A phenylalanine on one of the target's helices lies between the binder's own helix and its edge strand, touched by both. The target is phosphopantetheine adenylyltransferase from Terrabacteria group bacterium ANGP1, and the binder is a 69-residue minibinder. Every structure and effect described here is computed, not measured.

Target sequence: MRENTLAIALYPGSFDPVHNGHLDIIERARRMARRVVVGVATNVEKEPMFSIADRVAMLRAATERAGVEVMSFGGLTVDFAHRLGATVIVKGLRAMMDFEYELKMAAMNKRLRPDIETIFMMTAPEWAYLSSTLIREVARFGGSVSGLIPASVEQRLVKRVRSQRKG

Starting binder: SETDRKIERLAARNQAIVQRLNPDAIVTRRLLPPPDPNDDDFVNYRITVIYPDGSTFSIIIQFIPKPRR

In silico complex, binder last:
């Protein structure tokens, strides 16, 4: 029987790079929706560390067994959700994130596309302070991010940081 | 249980934030059944805003009651 798992869900983000907090949310979204699209937003970052193609590739590798789709998109998240036929946008809430800000964004999204709902997933405690910005910053200063991101992502991150230092 | 009470308190805090931002609305919170009855590792609440004109806005907030492996 199809309970509450029938919605097509969109999980949008920059994923620059993907980290274990994102993967936790993706796994949880897949357990509640039959179809999950992980959407890499193209026009969010001023100075992205990784190209869109690299971010999509890293996500696809990290989610190979999760049964999700990875796509890039431009423009408003709710317009992309509409084009997908998604009825749910998934957003992670970290312990340090401003719920009030995210609530305002969800209300605006509802105004723009009334048939699309937002689900907030509270980040698991072990990932609560994790962000791609923190991952990039730690790596730039030579700190270890092992255990916070997939090993394959870490390899790309270390290589990317080394090339930036040479420049 | 103690975990259930902690999650209920967190959900009530989120409801209070929603109410503060919508002072003229009725704001409710409802515990939802699991999206998949074979997978009950999550606790989902719906928070609904009912505006004076009868229109509504809602969100779902999901908690994890235990650390996962």

That phenylalanine is F99. The binder's third strand runs past it, pairing backbone to backbone with the target's strand from T118 to M122, while a binder loop and second strand meet the target's R28 and R31. Each trial makes one or two swaps in the reference, the best binder so far, which begins as the starting design.

In trial 1, the binder with D36A+F57Q should bind far less avidly than the reference. The binder's D36 is a loop residue with no steady target contact, whereas its F57, on the third strand, lies against the target's L103, A106, A107 and K110. The variant cannot be placed on the target with confidence. A polar amide replacing the ring on this largely nonpolar patch is the likelier cause, though the swaps are not separated. Neither is kept.

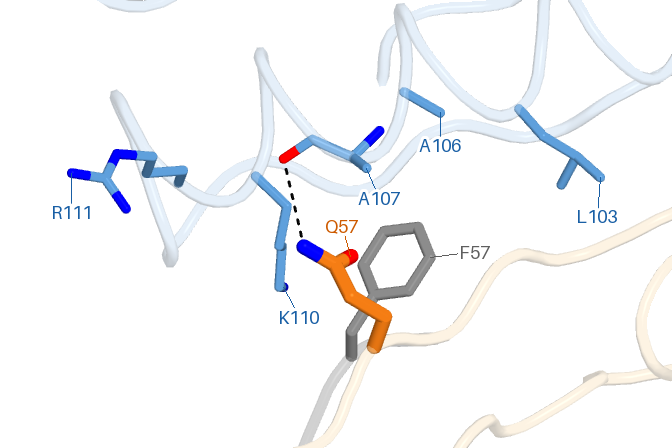
F57Q beside the target's L103, A106, A107, K110 and R111, with the old side chain gray, the new one orange and target residues blue. Throughout, dashed lines are the polar contacts of just the one model drawn; the description keeps to bonds found in a majority of the models.

Trial 2 makes P37R+S58R, which would probably compromise binding. The binder's loop gives up the contact of P37 with the target's E3, and R37 only grazes the target's R31. On the third strand, S58 just reaches the target's E117 and R58 forms a salt bridge to it, but the binder's R46 loses its own bridge to that glutamate. One bridge seems merely to replace another. The binder's I17 gains contact with the target's E100, yet the pair is dropped.

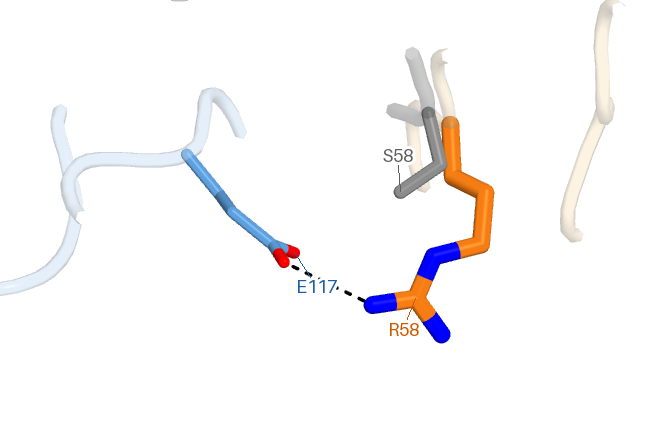
S58R and the target's E117.

Under P37E+I64T, trial 3, the predicted interface becomes weaker. Binder position 37 again loses the target's E3, and at the end of the third strand the smaller T64 only brushes the target's R28, where I64 rested against it. The pose shifts, and the binder's D41 loses its salt bridge to the target's R31. Either swap could be responsible, and the reference stands.

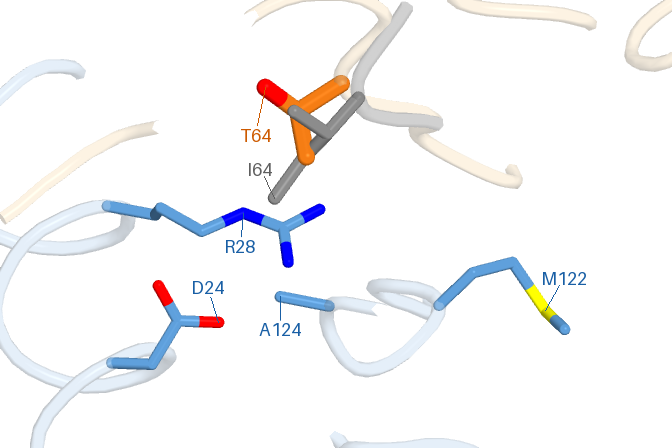
I64T among the target's D24, R28, M122 and A124.

In trial 4, D41N+I60P is expected to make binding far less avid. The binder's D41 lies against the target's R31 and pairs with its charge. Its I60 touches the target's E117 and I119 and makes backbone hydrogen bonds with T118 and F120. No reliable pose emerges for the variant. Proline has no backbone NH and fits poorly in a paired strand, which makes it the main suspect, although a charge is removed too. Both are discarded.

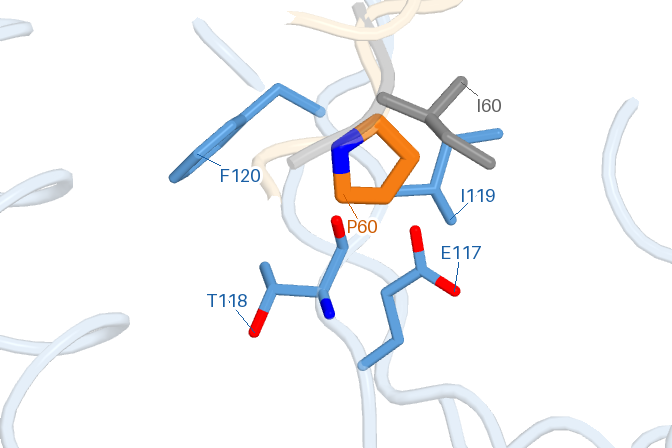
I60P laid onto the earlier pose, beside the target's E117, T118, I119 and F120.

R46L, trial 5, would probably impair binding. From the binder's second strand, R46 forms a salt bridge with the target's E117, while the shorter, uncharged leucine finds no steady partner. Since the swap comes alone, this suggests that the charge pair contributes, and the arginine stays.

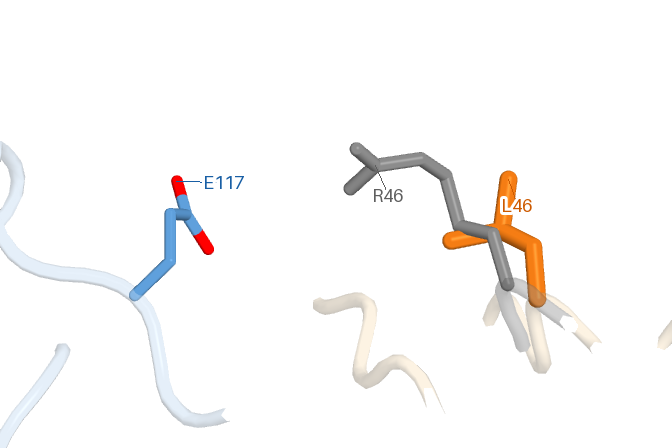
R46L and the target's E117.

Under D39Y+F42W, trial 6, the modelled interface becomes much weaker. In the reference, the binder's loop residue D39 bridges to the target's R31, and F42 on the second strand lies against the target's R28 and R31. The variant has no dependable pose. Lost charge, crowding by larger rings or both could explain this, and neither swap is carried forward.

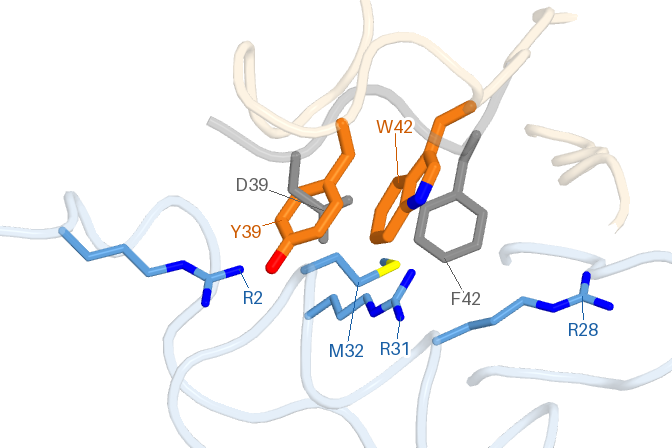
D39Y+F42W near the target's R2, R28, R31 and M32.

In trial 7, the binder with N14V should bind more avidly than the reference. On the binder's helix, N14 touches the target's F99. Valine keeps that contact and adds the target's L103, while the binder's I17 picks up the target's E100. A nonpolar side chain plausibly suits this greasy surface better than an amide, which is costly to bury without hydrogen-bond partners. The variant becomes the reference.

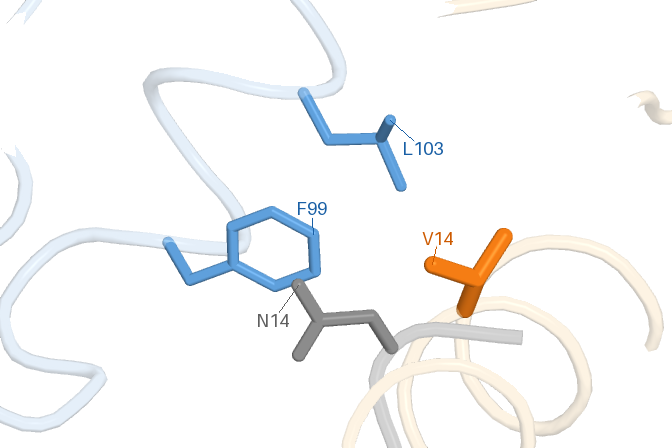
N14V beside the target's F99 and L103, with the old binder laid onto the new pose.

Trial 8 makes V18A+P65R, which would probably improve binding. In the current reference, the binder's helix residue V18 has no steady target contact, and A18 only skims the target's L103. Binder position 65, in the tail, makes no lasting contact as proline or arginine. Elsewhere, the binder's V14 gains the target's M96, and its D41 stops resting on the target's R31 but keeps the salt bridge. The helix may settle differently, but the contacts do not show which swap helps. Both enter the reference.

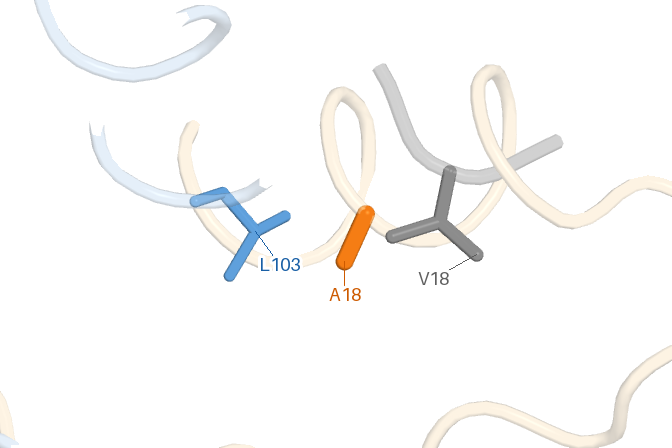
V18A beside the target's L103, with the old binder laid onto the new pose.

Under L10R+L21I, trial 9, the predicted interface is neither stronger nor weaker. Both positions are on the binder's helix. L10 lies against the target's M96, whereas R10 only grazes M96 and M122. I21 keeps the leucine's contacts with the target's E100 and K104 and adds L103, and the binder's R68 gains a salt bridge to the target's D24. Gains and losses may cancel, or all may be minor. The reference is unchanged.

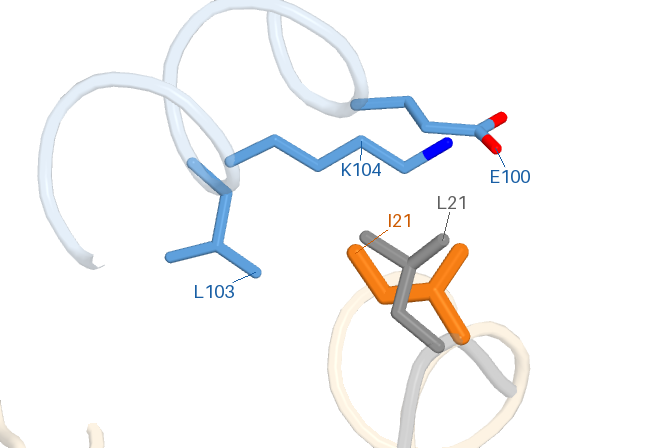
L21I with the target's E100, L103 and K104.

In trial 10, the binder with D41S should bind about as avidly as the reference. Serine gives up the salt bridge to the target's R31 and makes no steady contact in its place. That bridge appears dispensable, perhaps because the binder's D39 can pair with the same arginine. This also points further toward the proline as the trouble in trial 4. The swap is not kept.

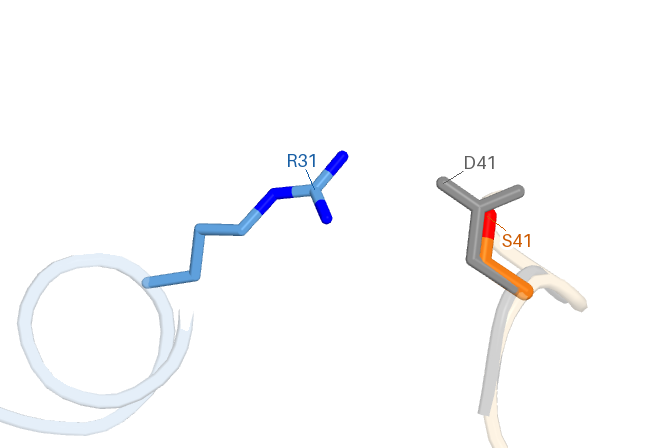
D41S and the target's R31.

R68N, trial 11, would probably leave binding untouched. In the binder's tail, R68 forms a salt bridge with the target's E27 but also sits near the like charge of the target's R31. Asparagine has no steady contact, so an attraction and a repulsion disappear together. The reference keeps its arginine.

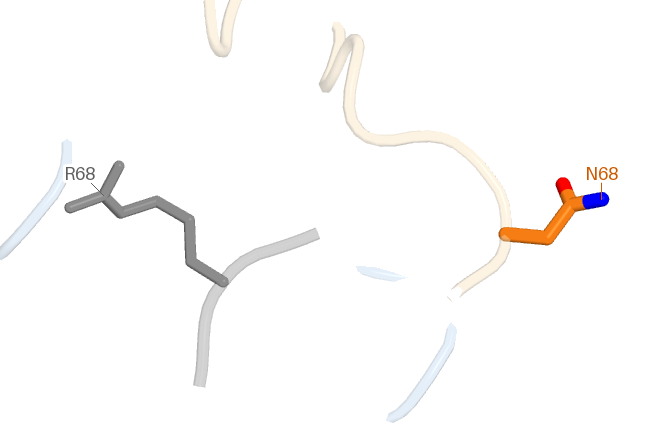
R68N, with the old binder laid onto the new pose and no target residue close enough to draw.

Under R68E, trial 12, the interface is expected to stay about as strong. Glutamate loses the bridge to the target's E27 and does not pair with the target's R31 instead. With positive, neutral and negative side chains faring alike, this tail position seems to contribute little, and the swap is set aside.

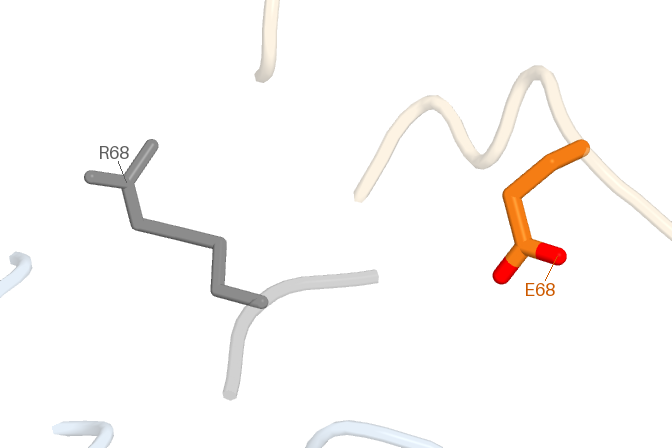
R68E, with the old binder laid onto the new pose and no target residue within drawing range.

In trial 13, L21M should give binding about as avid as that of the reference. Like isoleucine earlier, methionine on the binder's helix keeps the target's E100 and K104 and adds L103, and the binder's R68 again bridges to the target's D24. The extra contacts bring no evident gain, so the position seems to accept various medium-sized nonpolar side chains. Leucine remains.

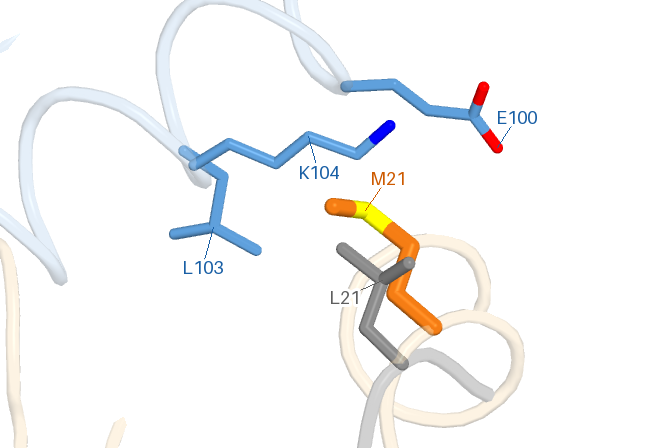
L21M with the target's E100, L103 and K104.

F57A, trial 14, would probably compromise binding severely. The binder's phenylalanine spans the target's L103, A106, A107 and K110, but alanine reaches only A107. A new contact between the binder's I61 and the target's F99 does not compensate. This swap isolates the position and, read with trial 1, suggests that the patch needs a large nonpolar side chain to cover it. F57 is retained.

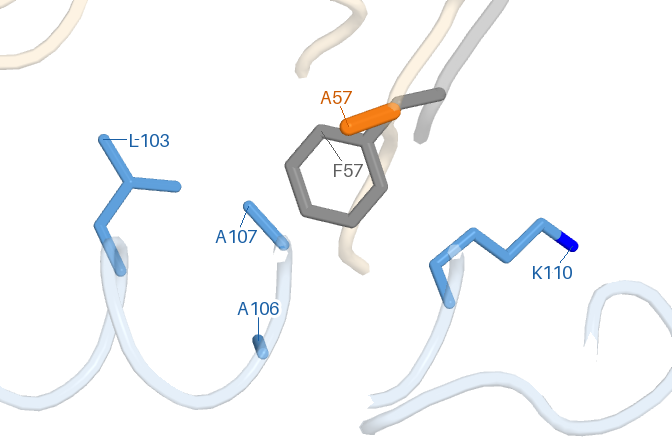
F57A facing the target's L103, A106, A107 and K110.

Under V14F, trial 15, the predicted interface becomes stronger. The binder's valine touches the target's M96 and F99, and the ring extends this to L93 and M122. The binder's I17 gains the target's M96 as its L10 loses it, and its I61 trades the target's F120 for F99. Phenylalanine appears to fill a nonpolar recess between the target's helix and strand that valine only partly occupies. This variant becomes the reference.

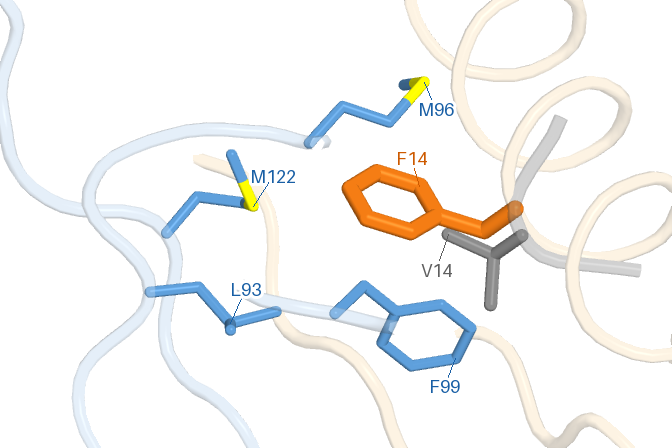
V14F among the target's L93, M96, F99 and M122.

In trial 16, the binder with K6E+R20K should bind about as avidly as the reference. Position 6 on the binder's helix has no steady target contact with either charge. Further along, R20 forms a salt bridge with the target's E100, which lysine fails to hold. That bridge may be worth little, as is common for pairs exposed to water. Neither swap is adopted.

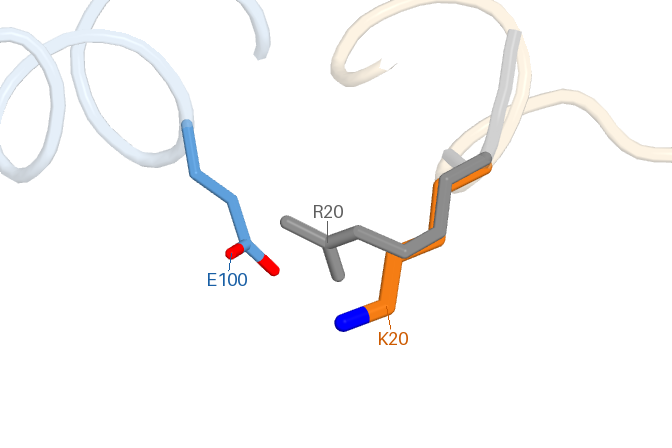
R20K and the target's E100.

Trial 17 makes I17W+R68H, which would probably impair binding. The binder's I17 lies on the target's M96 and F99, whereas tryptophan lies across E100, L103, K104 and A107. The binder's F14 loses the target's L93, M96 and M122. In exchange, the binder's L10 reaches the target's M96 and F99, and its R13 hydrogen-bonds to the M96 backbone. In the tail, H68 leaves the like charge of the target's R31 and has no steady contact. Since earlier swaps at 68 made little difference, the likelier cause is the bulky tryptophan displacing F14 from its recess. The pair is dropped.

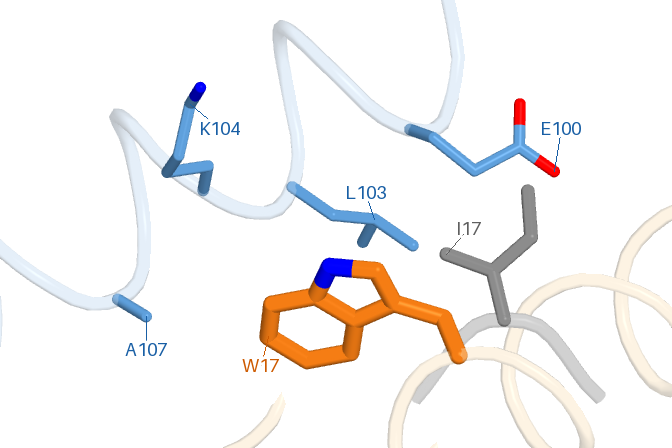
I17W beside the target's E100, L103, K104 and A107, with the old binder laid onto the new pose.

Under I60T, trial 18, the modelled interface is neither stronger nor weaker. Threonine keeps the backbone hydrogen bonds to the target's T118 and F120 and the contact with I119, while the binder's I61 regains the target's F120. Like isoleucine and unlike proline, threonine is well suited to a strand, so the backbone seems to matter more here than a nonpolar side chain. The reference stands.

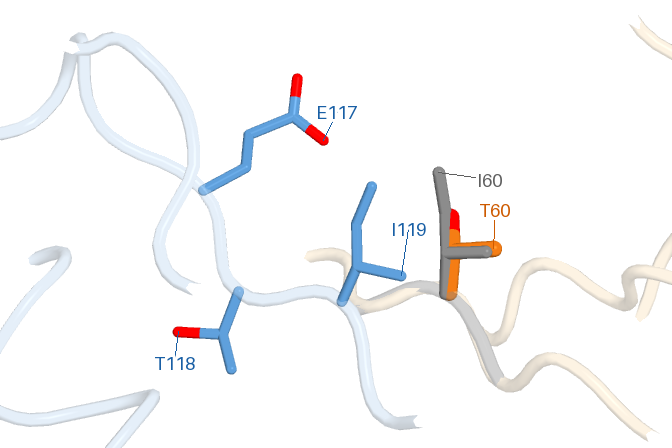
I60T alongside the target's E117, T118 and I119.

In trial 19, the binder with I50T should bind about as avidly as the reference. This position on the binder's second strand has no steady target contact before or after the swap, which fits the lack of effect. The swap is not kept.

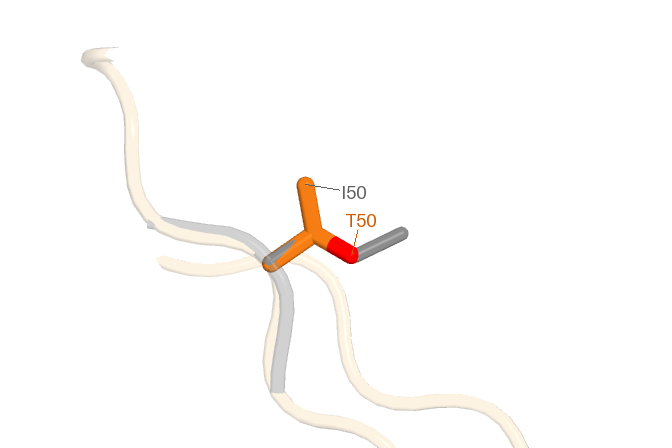
I50T, with no target residue close enough to draw.

The best design overall is the one from trial 15, which differs from the start by N14F+V18A+P65R. It is predicted to bind far better than the starting binder, and its interface is modelled with confidence.

Final binder: SETDRKIERLAARFQAIAQRLNPDAIVTRRLLPPPDPNDDDFVNYRITVIYPDGSTFSIIIQFIRKPRR

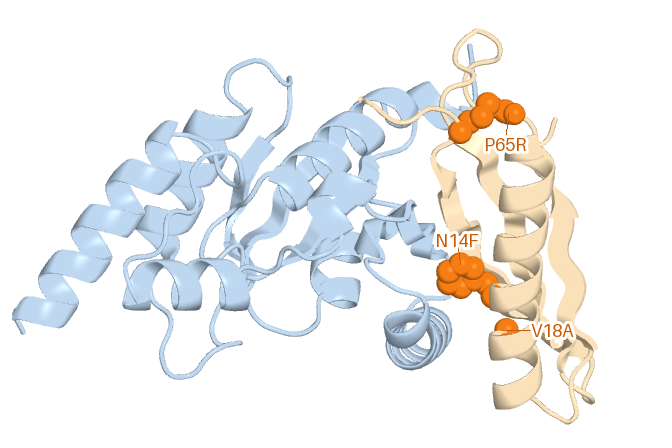
The final complex, with the target pale blue, the binder pale orange and the side chains that differ from the start as orange spheres.

The predictions favor a binder that pairs a strand with the target's T118 to M122 and covers the nonpolar surface on either side of the target's F99. Binder position 14 does best with phenylalanine, ahead of valine and then asparagine, reaching the target's L93, M96, F99 and M122. Position 57 calls for a large nonpolar side chain such as phenylalanine over the target's L103, A106, A107 and K110. Position 60 needs a residue that sustains backbone pairing, and isoleucine and threonine both serve. The binder's I59, I61, Q62 and F63 also line the interface but are never varied.

Among the charge pairs, the predictions most clearly favor keeping the binder's R46 against the target's E117. The bridges from binder positions 20, 41 and 68 appear optional, and position 21 accepts leucine, isoleucine or methionine. The clearest things to avoid are shrinking F57 and replacing R46 with an uncharged residue such as leucine. On the less direct evidence of paired swaps, the predictions also disfavor proline in the pairing strand, tryptophan at 17, larger rings at 39 and 42 together, and replacing P37 along with S58 or I64.